Designing a nanobody against a NimC/NimA family protein

A glutamate on a strand of the target, a NimC/NimA family protein from Bacillota, meets both a tyrosine and an arginine of the starting nanobody. The site extends from this acidic residue to a helix and to a loop bearing a cysteine and a valine. Every structure and outcome here is computed, and none comes from a binding experiment.

Target sequence: MSQIYNFIKECGTFFVLTFNNDFPAGRPFGAIMEYNNNLYISTSDTKSVYKQLAKHNKIQIVALKNGTRDWVRVSGIATECVDPTIMKRMLEECPVLTKHFSSADAPHYSLFQVEIVNSEFYS

Starting nanobody: ELQLVESGGGLVQAGGSLTVSCAASGSISSFYGMGWSRQAPGKERELVAEIFYRGFIIYADTVKGRFTISRDNAKNTLYLQMNSLKPEDTAMYYCAARVWLRSGVGTKLYWGQGTQVTVSG

This is the structural model for those sequences.
Amino acid sequence: MSQIYNFIKECGTFFVLTFNNDFPAGRPFGAIMEYNNNLYISTSDTKSVYKQLAKHNKIQIVALKNGTRDWVRVSGIATECVDPTIMKRMLEECPVLTKHFSSADAPHYSLFQVEIVNSEFYS
Amino acid sequence: ELQLVESGGGLVQAGGSLTVSCAASGSISSFYGMGWSRQAPGKERELVAEIFYRGFIIYADTVKGRFTISRDNAKNTLYLQMNSLKPEDTAMYYCAARVWLRSGVGTKLYWGQGTQVTVSG
């Protein structure tokens, strides 16, 4: 777990890929937390990725270490988390999120626990 | 345990309208989501519509523009208004609820017994 988290964190930007009906959809994310052997990512409930995850919760995370050919593909299950303690921790560990979400109670703030099913490192 | 009881199914002519209802034994305002799925003979169950606690709604492409999902939190009741019905809408319609687990991560899925909708002609 920590190897995957540390790699993605070091990349800075990572891509979250979701089902969008018959086509995949992907977009960049910048905030990630490791807690109790799970990854956590955040988005606004106004974004299309939120609806996509509610409809189909399987995702991939793809992250490339800048300036290298080193990258990871993580396959996982994204499940919404509404535990206010974990939601507050996410804002504390990823303070860039506070530009959009002032507190764990902020409107539109959503948090997803990502359970890793498989990971593949490439060089 | 949460109970879900569907009603309002029946026989209707093609082009007609029908509303099915689902009464829940618990407070639906606290659920992650509630929805309708249907199963025609010899086919797999498919999602028809779902409304989530944050207020957004998902419809199957086959029913968009014809079906409307709604809920009444005071009555703990979910509705599906079906307009412009076609013979291919004939199926057993099941109410489903996704209820938060105590951990605040993930849900448990509950199903009703179903109500039959038959569209003739």

Residues are numbered sequentially along each chain, without an antibody scheme. In the binder's CDR2, Y53 hydrogen-bonds to that glutamate, target E80, and R54 forms salt bridges with target D45 and E80. Binder F52, F56 and I58 lie against the helix, while W100, G104 and V105 of CDR3 cover the stretch from target T79 to V82. Each mutant alters the binder and is compared with the parent sequence, the best design so far.

What does F56Y in CDR2 do?

Prediction: The mutant is far inferior by the score. F56 rests against target Y50, K51 and A54 on the helix, whereas the tyrosine version has no reliable pose. The added hydroxyl may be costly to bury there.

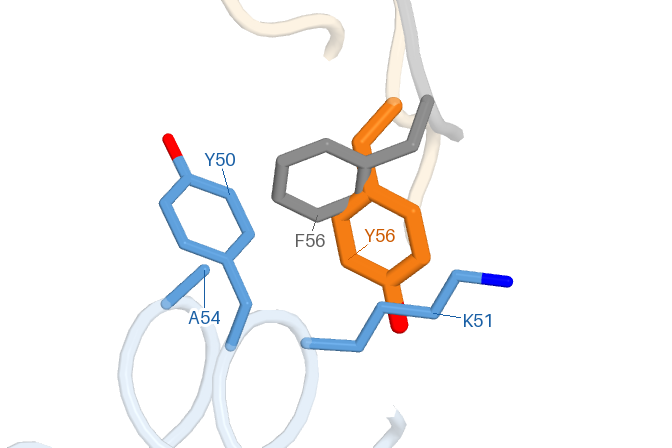
F56Y beside target Y50, K51 and A54, with the old side chain gray, the new one orange and target residues blue. These views use one predicted model apiece and draw its polar contacts as dashes; the text goes by what most predictions agree on, which may be fewer bonds.

How does F56D fare at the same position?

Prediction: It is predicted to destabilize the complex greatly, and the binder cannot be placed with confidence. A short, charged aspartate is probably a poor replacement for a nonpolar surface against the helix.

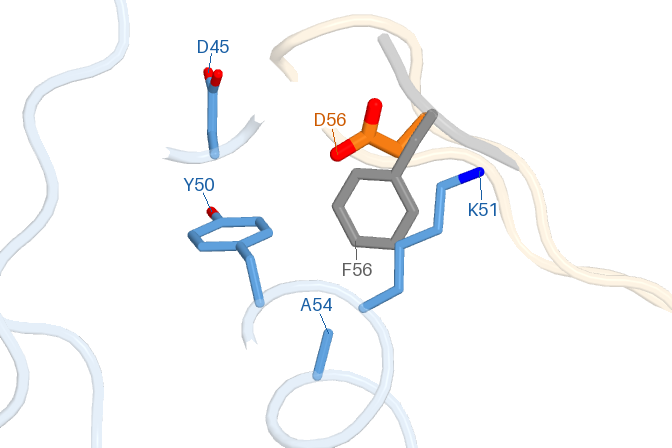
F56D laid onto the parent's pose, with target D45, Y50, K51 and A54.

What follows from S103N in CDR3?

Prediction: The score is essentially unchanged, so the parent sequence stays. Serine and asparagine both only graze target D83, which suggests that neither contributes much.

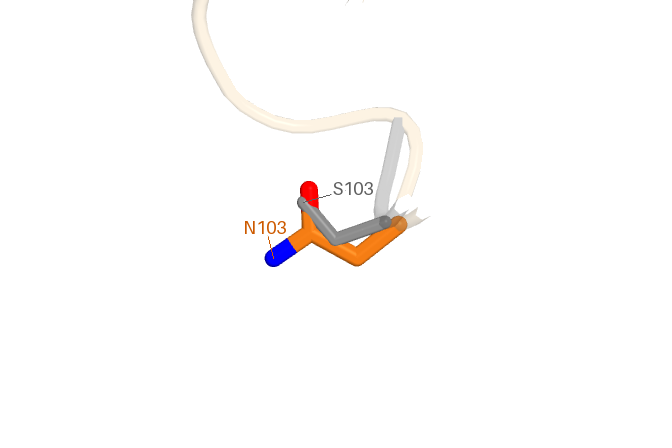
S103N, with no target residue near enough to be drawn.

What is the effect of W100Y in CDR3?

Prediction: Strong destabilization is predicted. The tryptophan lies against target E80 and V82, but tyrosine yields no dependable pose, so there are no new contacts to explain the loss.

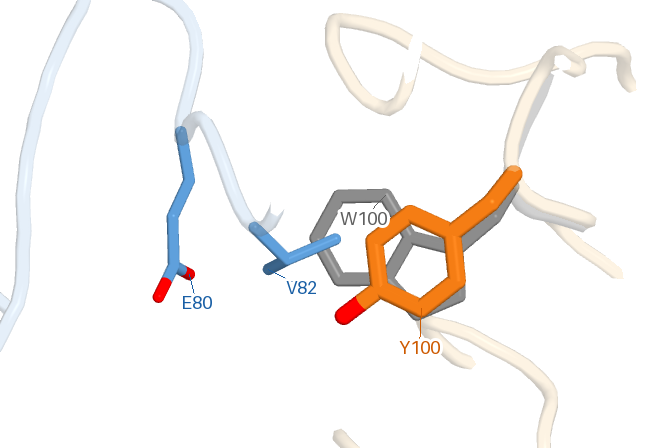
W100Y with target E80 and V82.

And what of W100F?

Prediction: This mutation is predicted to stabilize the complex, and it enters the parent sequence. F100 keeps the packing against target V82 and gives up that against E80. Since tyrosine differs only by a hydroxyl, a wholly nonpolar ring seems to suit this spot beside the valine.

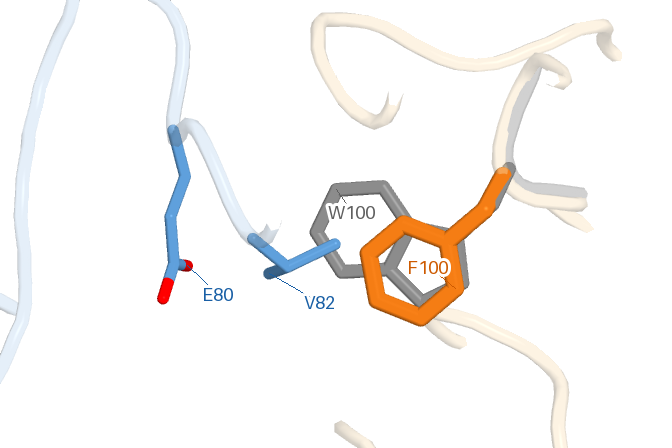
W100F with target E80 and V82.

What happens when CDR3 takes S103D and V105T together?

Prediction: By the score, the pair is much inferior. D103 brushes target D83 as serine did, bringing like charges near each other. T105 keeps valine's contacts with target C81 and Q113 but loses T79. Either repulsion or the more polar side chain at 105 could be responsible.

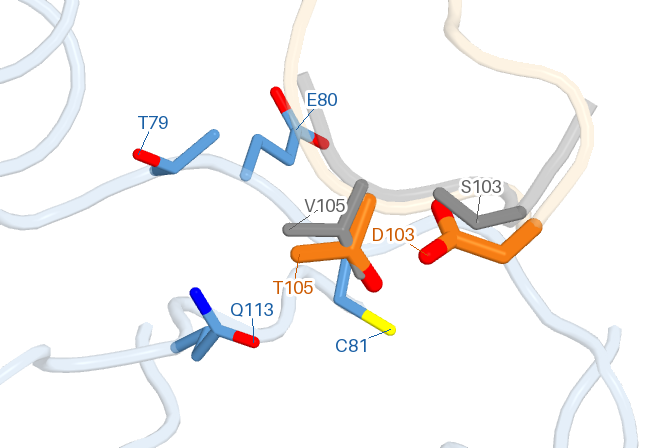
V105T and S103D with target T79, E80, C81 and Q113.

How do Y32T in CDR1 and G104Y in CDR3 act together?

Prediction: They are predicted to destabilize the complex severely. Binder Y32 packed against target E80, while T32 only skims E80 and V82. Position 104 loses its backbone hydrogen bond to target V82, and the new tyrosine scarcely reaches target Q113. The pose shifts: binder Y53 leaves target E80 for V82, binder R54 loses its hydrogen bond to target Y50, and binder F100 gains target C81 and D83. The new packing apparently cannot repay the lost hydrogen bonds.

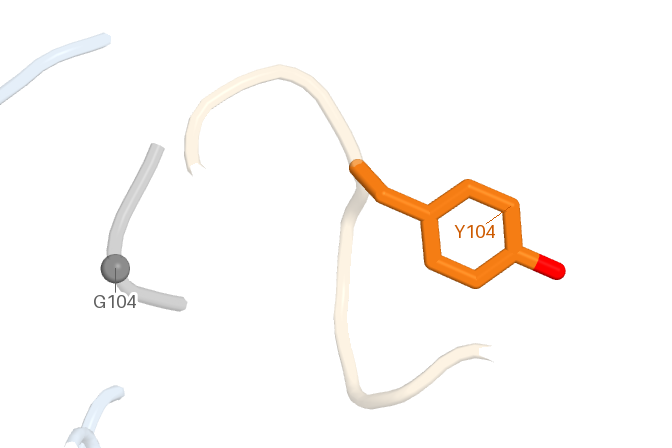
G104Y, with the old binder laid onto the new pose and no target residue near enough to be drawn.

What comes of G104W with G106S in CDR3?

Prediction: This mutant is far inferior by the score. W104 keeps the backbone bond to target V82 and adds packing against V82 and D83, and binder Y32 gains a hydrogen bond to target E80. S106 retains glycine's faint contact with target T79 but not with E80. These contacts do not explain the loss, though the loop may need the backbone freedom of glycine.

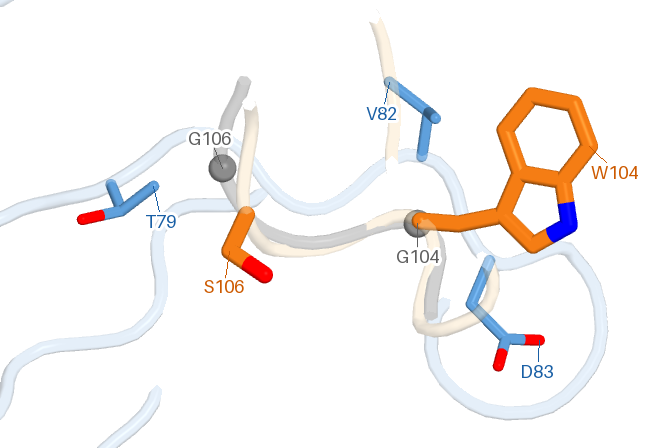
G104W and G106S with target T79, V82 and D83.

What do Y53R and R54K do in CDR2?

Prediction: A large destabilization is predicted, and no trustworthy pose emerges. In the parent, Y53 bonds to and packs against target E80. R54, besides its salt bridges, lies against target D45, Y50 and S110 and hydrogen-bonds to Y50 and the Y109 backbone. Lysine keeps the charge but probably cannot reproduce the network of arginine's broad, flat tip, although either mutation could be at fault.

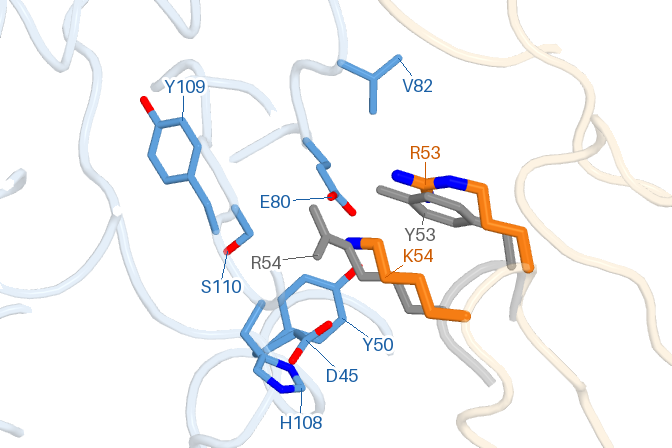
R54K and Y53R laid onto the parent's pose, with target D45, Y50, E80, V82, H108, Y109 and S110.

How does CDR3 respond to R98K with V105I?

Prediction: The mutant is superior by the score, and both mutations join the parent sequence. R98 just reached target A54, while K98 makes no lasting target contact. I105 sits against target T79, C81 and Q113, as valine did. The contacts do not reveal which mutation helps.

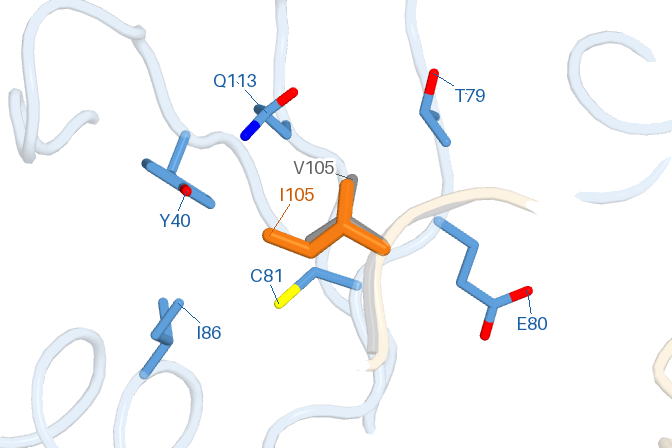
V105I with target Y40, T79, E80, C81, I86 and Q113.

What results from Y32F in CDR1 with F52I in CDR2?

Prediction: The pair is predicted to destabilize the complex sharply. F52 packed against target A54, whereas I52 only grazes Y50 and A54, and binder F56 trades target A54 for D45. The light contacts of position 32 change from target A54 and E80 to Y50 and E80. Looser coverage of the helix is a plausible cause, but the lost hydroxyl may also matter.

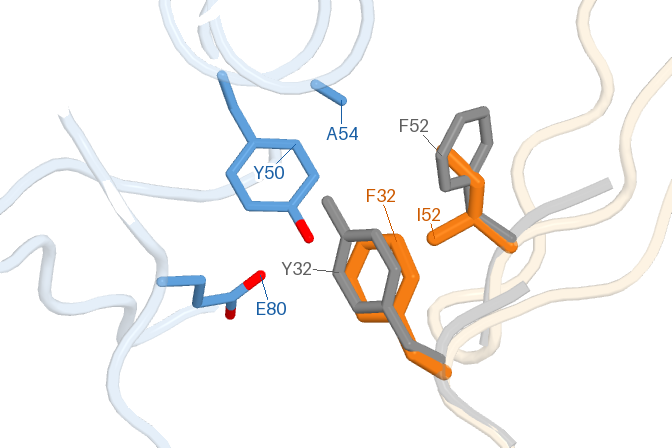
F52I and Y32F with target Y50, A54 and E80.

What does G33S in CDR1 do?

Prediction: It is predicted to stabilize the complex and is carried into the parent sequence. Neither residue touches the target steadily, so the contacts offer no explanation. Serine might act indirectly by making the binder's backbone less flexible.

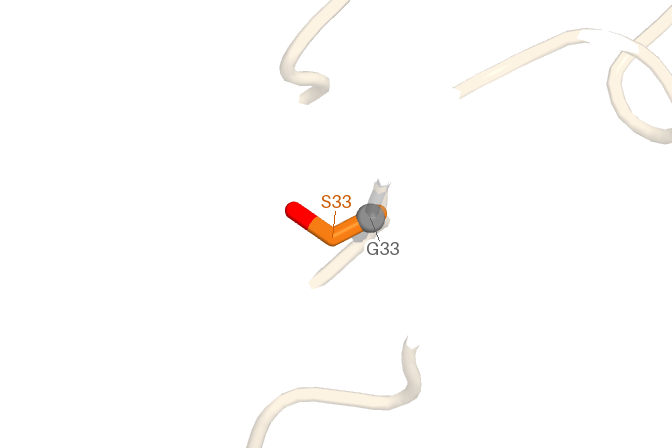
G33S, with no target residue near enough to be drawn.

What if I105V restores the valine in CDR3?

Prediction: The two are about level by the score, and the parent sequence keeps I105. Both side chains meet target T79, C81 and Q113. The extra carbon seems to matter little, which hints that R98K contributed to the earlier gain, though that mutation is never tested alone.

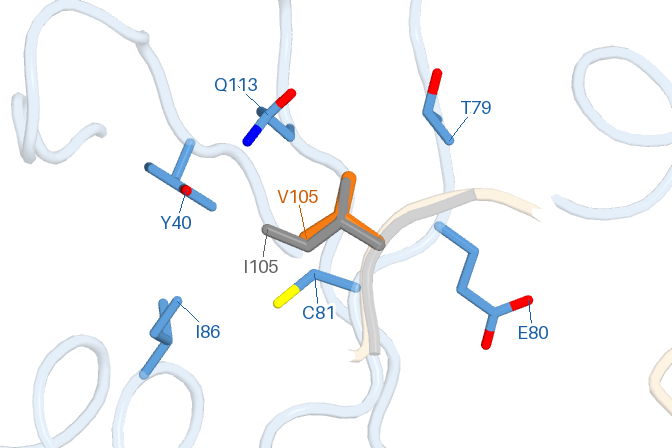
I105V with target Y40, T79, E80, C81, I86 and Q113.

How does F56L in CDR2 compare?

Prediction: No real change in stability is predicted, and F56 stays. Leucine holds target Y50 and K51 but loses A54, while binder I58 picks up target K51. Taken with the tyrosine and aspartate mutants, this suggests that nonpolar character matters more here than an aromatic ring.

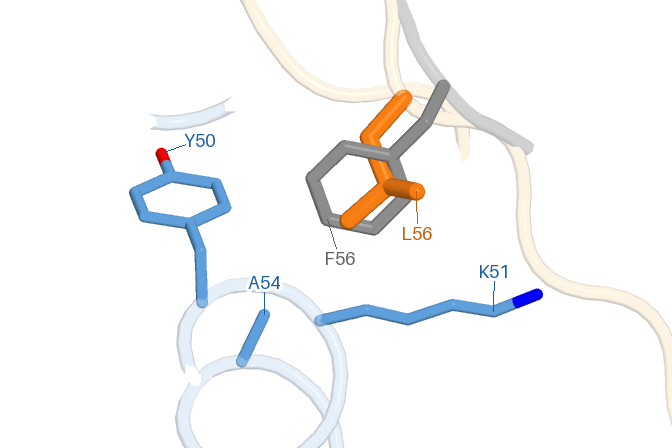
F56L with target Y50, K51 and A54.

What about Y53N in CDR2 with G104M in CDR3?

Prediction: The combination is greatly inferior by the score, and its pose is uncertain. It replaces both the tyrosine bonded to target E80 and the glycine bonded to the backbone of target V82, so the blame cannot be assigned to either.

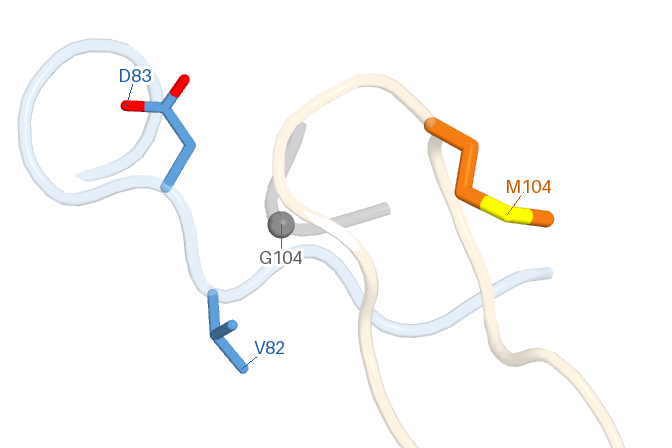
G104M laid onto the parent's pose, with target V82 and D83.

What does Y53K in CDR2 do alone?

Prediction: It is predicted to destabilize the complex heavily. Tyrosine's hydrogen bond and packing with target E80 disappear, and lysine finds no steady partner on the target. An opposite charge on a flexible chain appears to be no substitute for a well-placed ring and hydroxyl.

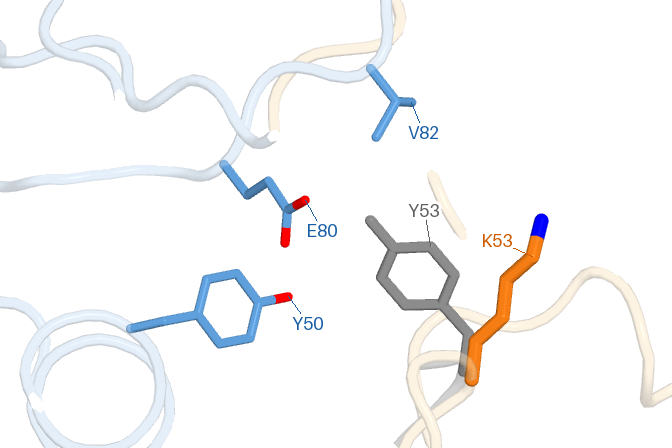
Y53K with target Y50, E80 and V82.

The best design overall carries G33S, R98K, W100F and V105I. It is far superior to the start by the score, and its interface is predicted with confidence.

Final nanobody: ELQLVESGGGLVQAGGSLTVSCAASGSISSFYSMGWSRQAPGKERELVAEIFYRGFIIYADTVKGRFTISRDNAKNTLYLQMNSLKPEDTAMYYCAAKVFLRSGIGTKLYWGQGTQVTVSG

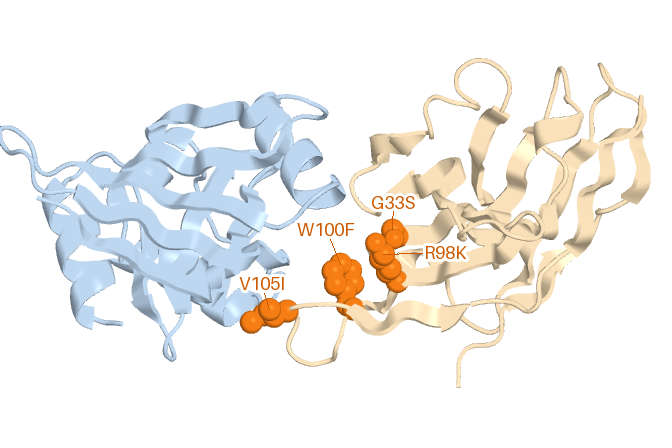
The whole final complex, with the target pale blue, the binder pale orange and the side chains that differ from the start as orange spheres.

Against this target, the predictions favor a polar core with nonpolar packing around it. The core is binder Y53 on target E80, together with binder R54 bridging target D45 and E80. On the target's helix, they favor keeping binder F52 and a nonpolar residue at 56, either phenylalanine or leucine. Binder I58 also covers target K55, though it is never varied. In CDR3, they favor phenylalanine at 100 against target V82, glycine at 104 for the backbone hydrogen bond, and isoleucine or valine at 105 against target T79, C81 and Q113. Binder S33 and K98 accompany this interface without steady target contacts.

The predictions disfavor tyrosine at binder positions 56 and 100, aspartate at 56 and lysine at 53. With less certainty, because the mutations come in pairs, they also argue against bulk at 104, a polar side chain at 105, and replacing F52 or R54.